A minibinder for a Sulfurospirillum DUF493 protein

The starting design is a helical minibinder of 92 residues with no well-defined position on its target, a DUF493 domain-containing protein from an unclassified Sulfurospirillum. All structures and binding effects described here are computed, and should be read as plausible estimates rather than measurements.

The target sequence, possibly one domain of the protein: MAISQELKLDYPCRWQYKAIVESGVDVHSLVVAILDEREFSLRPSKNSAQGKYESHTITVLVHSDDDRKTIFETLKKEEKIKFVL

The starting binder: NEEEGLSEEEQLEKGLKLAKKYKKIIENAPSDAEAMEKLIEQIKQLEDFIFEILQEASKEYHENPKPGKSLKEIIVDILKMFIKKLKKKLNQ

Here is the predicted structure of the unmutated complex.
């Protein structure tokens, strides 16, 4: 029988979020505003499709479970970000 | 929307085909990153149900991460449940 265990992350650690936006959205400006003084890296989708949506990967150093979840929820609240993955 | 004018059964069959297609694409991707890129390419042609599945999977992944449980695996699990529900409705 496999033992089901909650993952315990070693903080601080790098965590990734994917922001799905409509094409043409300036994600860098949005993320700068959301993350304020926090350092992050932003990587756009590798094969920019001629489509309605784009994916951008945000990598940020998180310091706790609460920090990780708060960043996720803050990104989700941004109207120009359709989904956070 | 292309689904305007389709019967409920036709919409369910279309949804089932798409869900099976996405499950296979995601299962065969070598990483979460490649799975997401492939899925995003398809999203411009998709029903809102896939966005709902992605949102559910993302919430589980970010709020309750588990050892050895990747985002793509969570998406596959949710798609399996969704496919099962659609098959049940089609058999009623």
């Amino acid at each position: 029988m496999a033992i089901s265990q909650e993952l315990k992350l070693d903080y601080p650690c790098r965590w990734q979020y994917k922001a799905i936006v409509e094409s043409g959205v300036d994600v860098h400006s949005l993320v700068v505003a959301i993350l304020d003084e926090r350092e992050f890296s932003l990587r756009p989708s590798k094969n920019s499709a001629q489509g309605k949506y784009e994916s951008h990967t945000i990598t940020v150093l998180v310091h706790s479970d609460d920090d990780r979840k708060t960043i996720f929820e803050t990104l989700k609240k941004e109207e120009k970000i359709k989904f956070v993955l | 929307n292309e689904e305007e004018g389709l019967s409920e059964e036709e919409q369910l069959e279309k949804g089932l085909k798409l869900a099976k297609k996405y499950k296979k694409i995601i299962e065969n991707a070598p990483s979460d990153a490649e799975a997401m890129e492939k899925l995003i390419e398809q999203i411009k042609q998709l029903e809102d149900f896939i966005f709902e599945i992605l949102q559910e999977a993302s919430k589980e992944y970010h709020e309750n991460p588990k050892p050895g449980k990747s985002l793509k695996e969570i998406i596959v699990d949710i798609l399996k449940m969704f496919i099962k529900k659609l098959k049940k409705k089609l058999n009623q």

The first step is F51Y, in the binder's third helix, where the phenylalanine has no assignable partner. Predicted affinity is essentially unchanged. The added hydroxyl does not settle the binder, and the starting design remains the current lead.

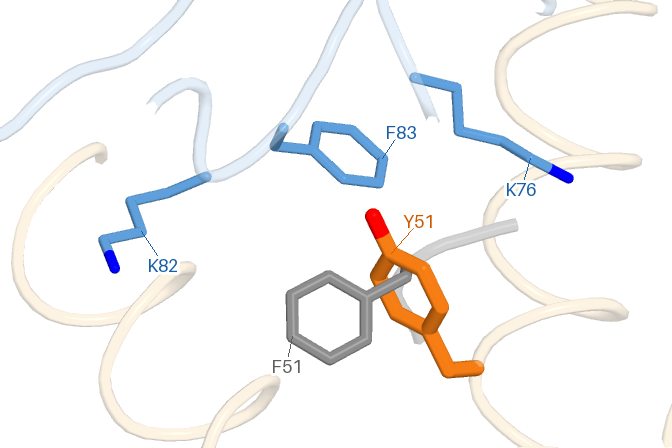
F51Y near target K76, K82 and F83, with the earlier binder overlaid on the new pose (old side chain gray, new one orange, target residues blue). Throughout, dashed lines are the polar contacts of just the one model drawn; some don't hold up in repeat predictions, and the text doesn't count them.

E41Q removes a negative charge from the second helix, at a position whose contacts are unknown. It is expected to reduce affinity. The placement stays uncertain and offers no explanation.

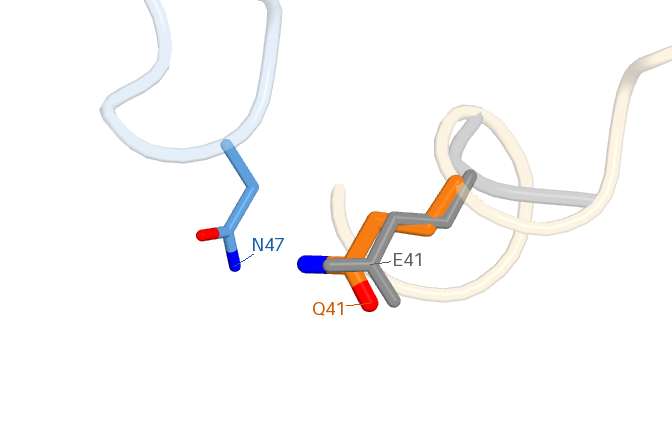
E41Q beside target N47.

K66I exchanges a loop lysine, also without a known partner, for a branched hydrophobic residue. The variant is a poorer predicted binder and still has no definite site.

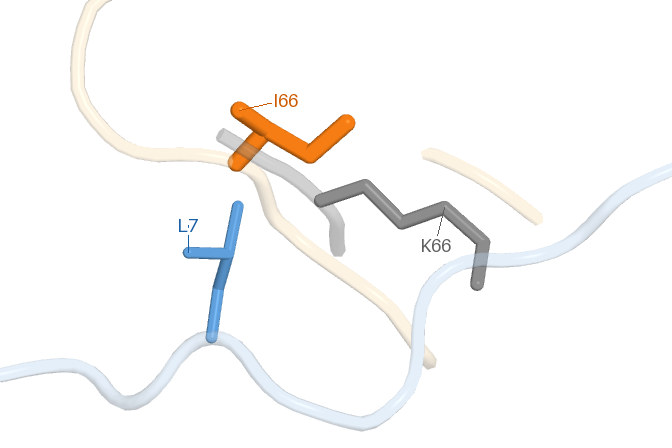
K66I beside target L7.

E41R returns to the second-helix glutamate and reverses its charge. This is predicted to be damaging. Since glutamine also fares worse, the negative charge may be useful here, though no reliable contact supports the idea.

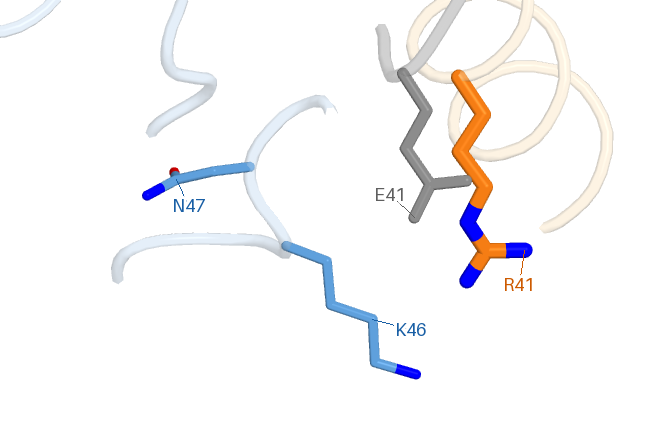
E41R with target K46 and N47.

P67S puts serine in place of a loop proline with no established contacts. Expected affinity falls. The binder remains unplaced, but proline's restriction of the backbone may help to shape the loop.

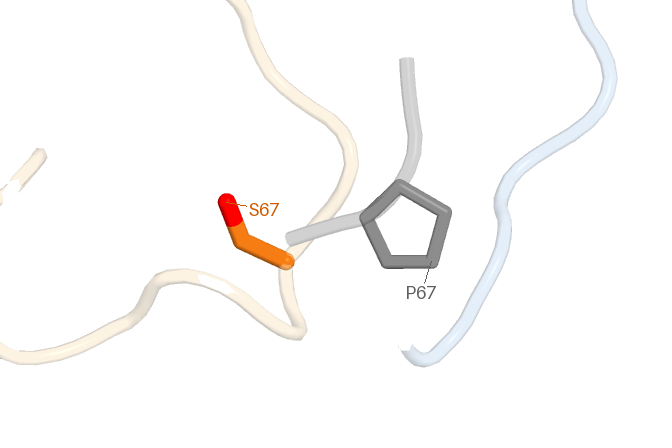
P67S, with the earlier binder overlaid on the new pose and no target residue near enough to draw.

K44A trims a second-helix lysine, again without a defined partner, to a methyl side chain. The replacement is expected to enhance affinity, and the variant becomes the current lead. The binder now takes a definite position, with A44 against target Y53. Probably the small side chain lets the helix approach an aromatic ring where a long, charged one fits poorly.

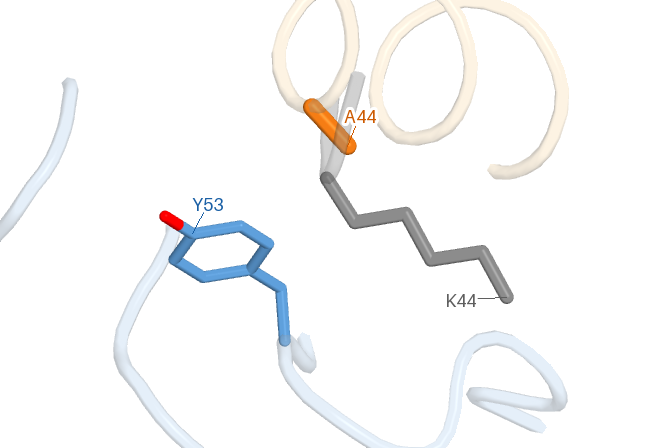
K44A beside target Y53, with the earlier binder overlaid on the new pose.

The next step combines L54R, Q55N and L71H. In the current lead, L54 and Q55 of the third helix lie against target F83, while L71 of the fourth meets target K18. The combination is predicted to be severely damaging, and the defined placement disappears. Putting a charge into the packing around F83 is a plausible cause, but the three effects cannot be separated.

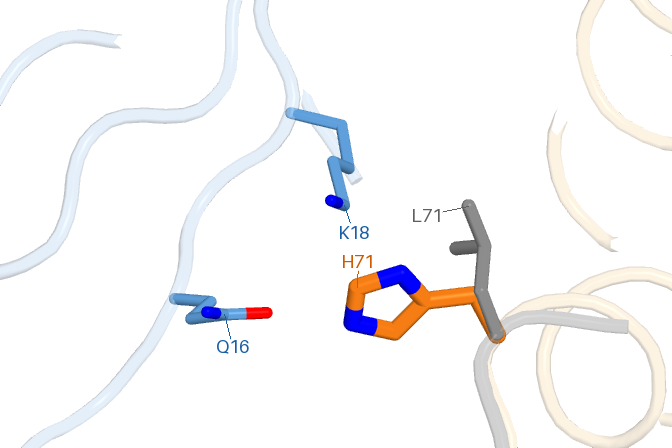
L71H near target Q16 and K18, with the variant overlaid on the earlier pose.

P67S is now made in the design carrying A44, where the proline rests on target loop residues L7 and L9. The result is a much poorer predicted binder with no dependable placement. Serine offers neither the ring's nonpolar surface nor its rigidity, and the latter could account for the setback in both backgrounds.

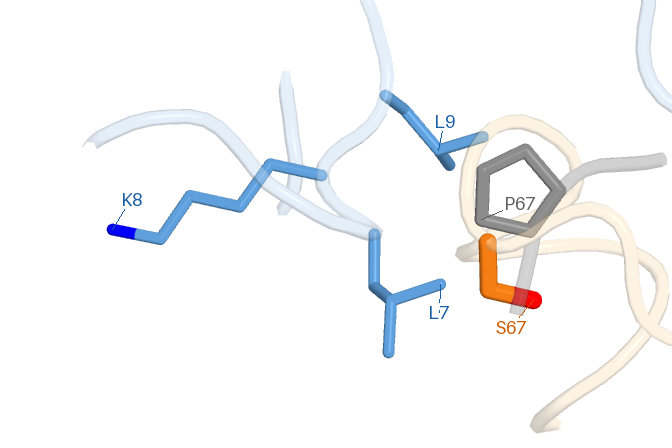
P67S near target L7, K8 and L9, with the variant overlaid on the earlier pose.

E37Q, E52K and H62Q arrive together. Binder E37, in the second helix, grazes target N47. In the third, E52 has no lasting target contact, while H62 lies against target W15, F72 and L85 and makes a backbone hydrogen bond to R68. The set is expected to enhance affinity greatly, and all three replacements are carried forward. Q62 keeps the backbone bond and the F72 contact, gives up W15 and L85, and adds a hydrogen bond to R68. Q37 still only brushes N47, and K52 finds no steady partner. The new bond may help, as may the binder's shift toward positive charge, but no single replacement can be credited.

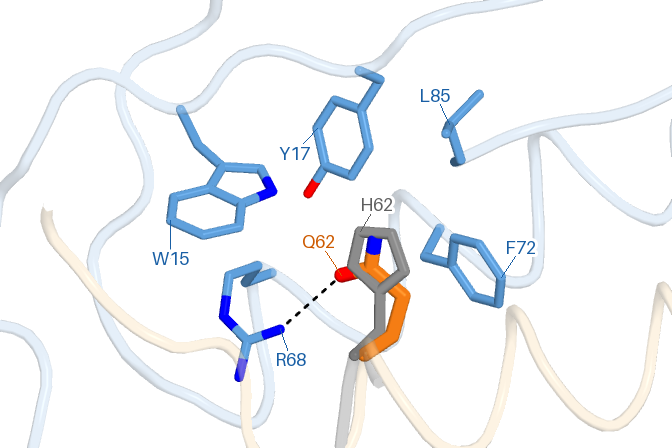
H62Q among target W15, Y17, R68, F72 and L85.

F51L replaces the ring that now sits against target K82 and F83 with a smaller aliphatic group. This is predicted to be advantageous and joins the current lead. L51 touches only K82, but binder Q55 gains contact with target K76 and a hydrogen bond to the backbone of V84, while binder M36 moves from target K18 to L85. Less bulk apparently lets the third helix sit better along the target strand.

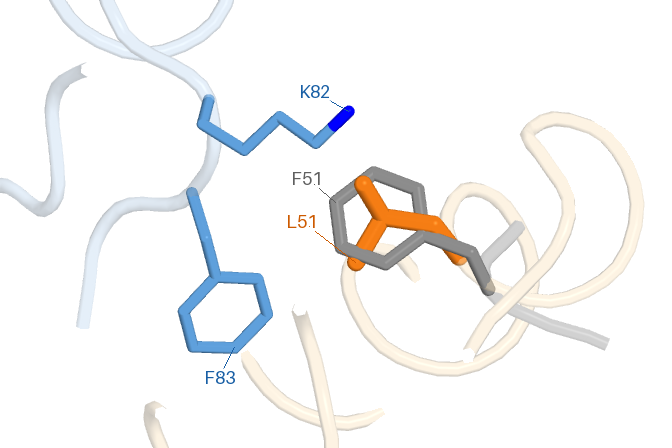
F51L with target K82 and F83.

N64Q lengthens by one methylene a binder loop residue that lightly touches target Q5. Predicted affinity drops sharply, and the placement becomes uncertain. So faint a contact does not explain the loss; the asparagine may instead support the loop's conformation.

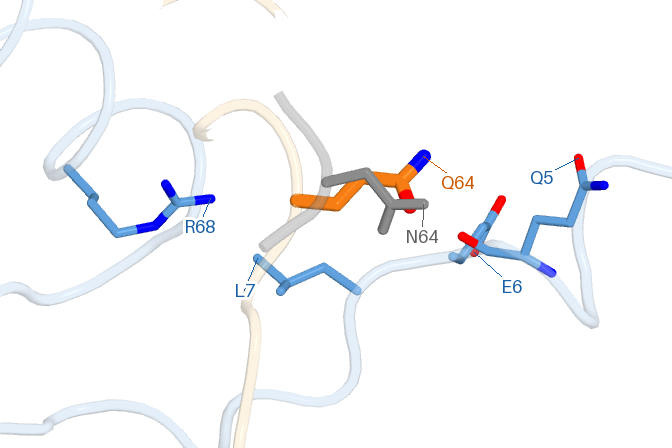
N64Q near target Q5, E6, L7 and R68, with the variant overlaid on the earlier pose.

Q55F substitutes an aromatic ring for the glutamine that contacts target K76 and F83 and bonds to the V84 backbone. It is expected to reduce affinity. F55 touches all three residues, but the hydrogen bond is gone, as is the contact of binder M36 with target L85. Nonpolar packing seems a poor exchange for satisfying a polar backbone group.

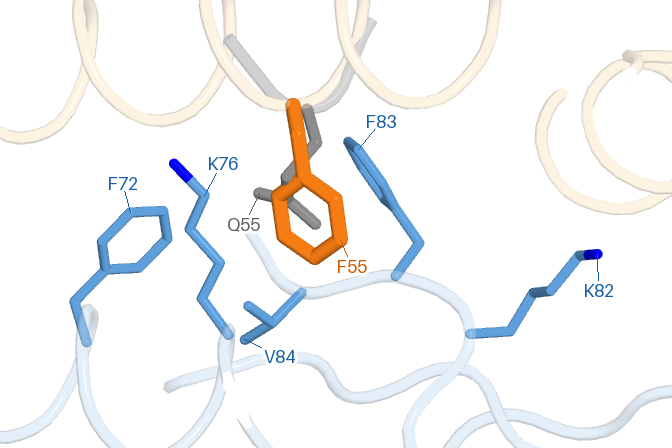
Q55F among target F72, K76, K82, F83 and V84.

I40L moves the branch point of a second-helix side chain lying on target I20 and Y53. The replacement is predicted to be tolerated, without clear gain, and is not kept. L40 retains both partners and reaches N47. Binder M36 trades target I20 and L85 for K18, and binder P67 picks up target L7, so gains and losses may roughly cancel.

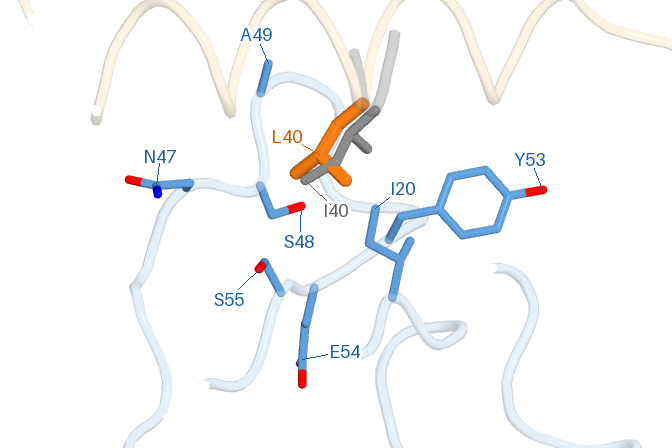
I40L with nearby target residues including I20, N47 and Y53.

L51Y puts a hydroxyl-bearing ring where leucine touches target K82. This variant is a far poorer predicted binder. Y51 contacts K82 and F83 and hydrogen-bonds to their backbone, but the binder shifts, losing the bonds from its Q55 to target V84 and from its Q62 side chain to target R68. Binder K59 also moves away from the like charge of target K76, evidently without compensating. As with phenylalanine, the ring probably hinders the seating of the helix, which would also fit the lack of difference between the two aromatics in the first step.

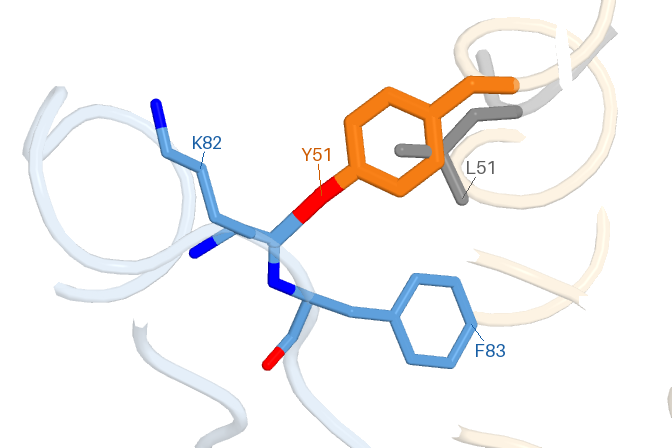
L51Y with target K82 and F83.

A33E adds an acidic side chain to the second helix, where alanine just reaches target N47. The predicted effect is neutral, and the current lead stands. E33 lies against target K46 without forming a salt bridge, and such a peripheral contact probably adds little.

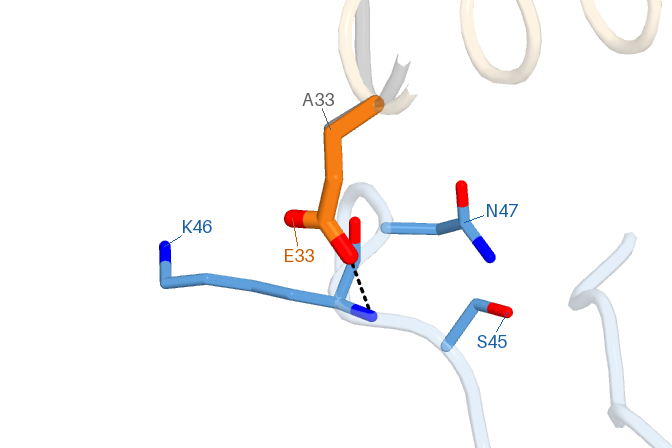
A33E near target S45, K46 and N47.

L54V shortens the third-helix leucine that rests on target F83. It is expected to reduce affinity substantially. V54 still touches F83, and binder P67 gains target L7, so the contacts alone do not account for this. Valine's shorter reach and lower preference for helices are possible reasons.

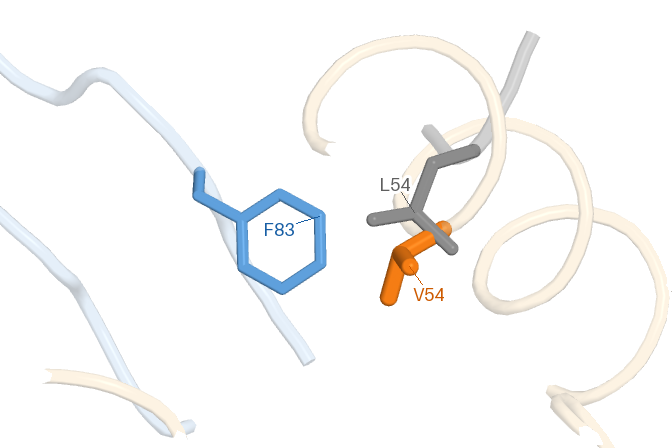
L54V beside target F83.

The best design overall carries E37Q, K44A, F51L, E52K and H62Q. It is a far better predicted binder than the start and has a confidently modelled interface.

Its sequence: NEEEGLSEEEQLEKGLKLAKKYKKIIENAPSDAEAMQKLIEQIAQLEDFILKILQEASKEYQENPKPGKSLKEIIVDILKMFIKKLKKKLNQ

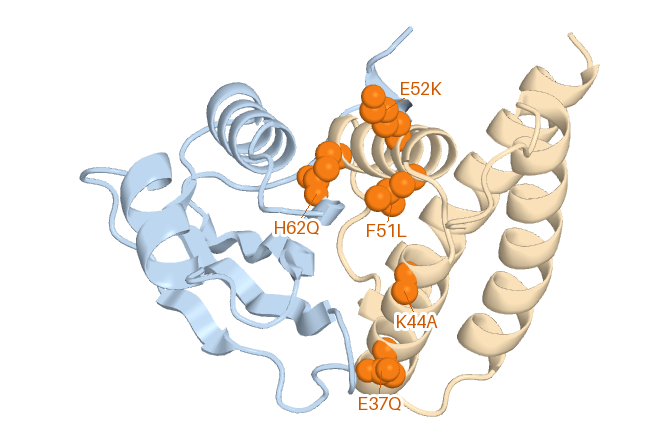
The final complex, with the target pale blue, the binder pale orange and side chains that differ from the start as orange spheres.

The predictions favor a binder that covers the target's strands with nonpolar side chains of well-matched size. Binder M36 and I40 meet target I20, I40 and A44 meet Y53, I43 and L54 meet F83, and M36, L39 and I78 gather at L85. Position 44 does better with alanine than lysine, 51 with leucine than an aromatic ring, and 54 with leucine than valine, while 40 accepts either isoleucine or leucine.

Around this packing, the favored design supplies polar partners. Binder Q55 and S58 hydrogen-bond to the backbone of target V84, and Q62 bonds to target R68. Binder D48, K59 and E63 form salt bridges with target K82, E73 and K69 respectively, although no step tests them. The predictions argue against aromatic residues at binder positions 51 and 55, against disturbing the loop at N64, K66 or P67, and against gaining new contacts at the expense of the hydrogen bonds along the third helix.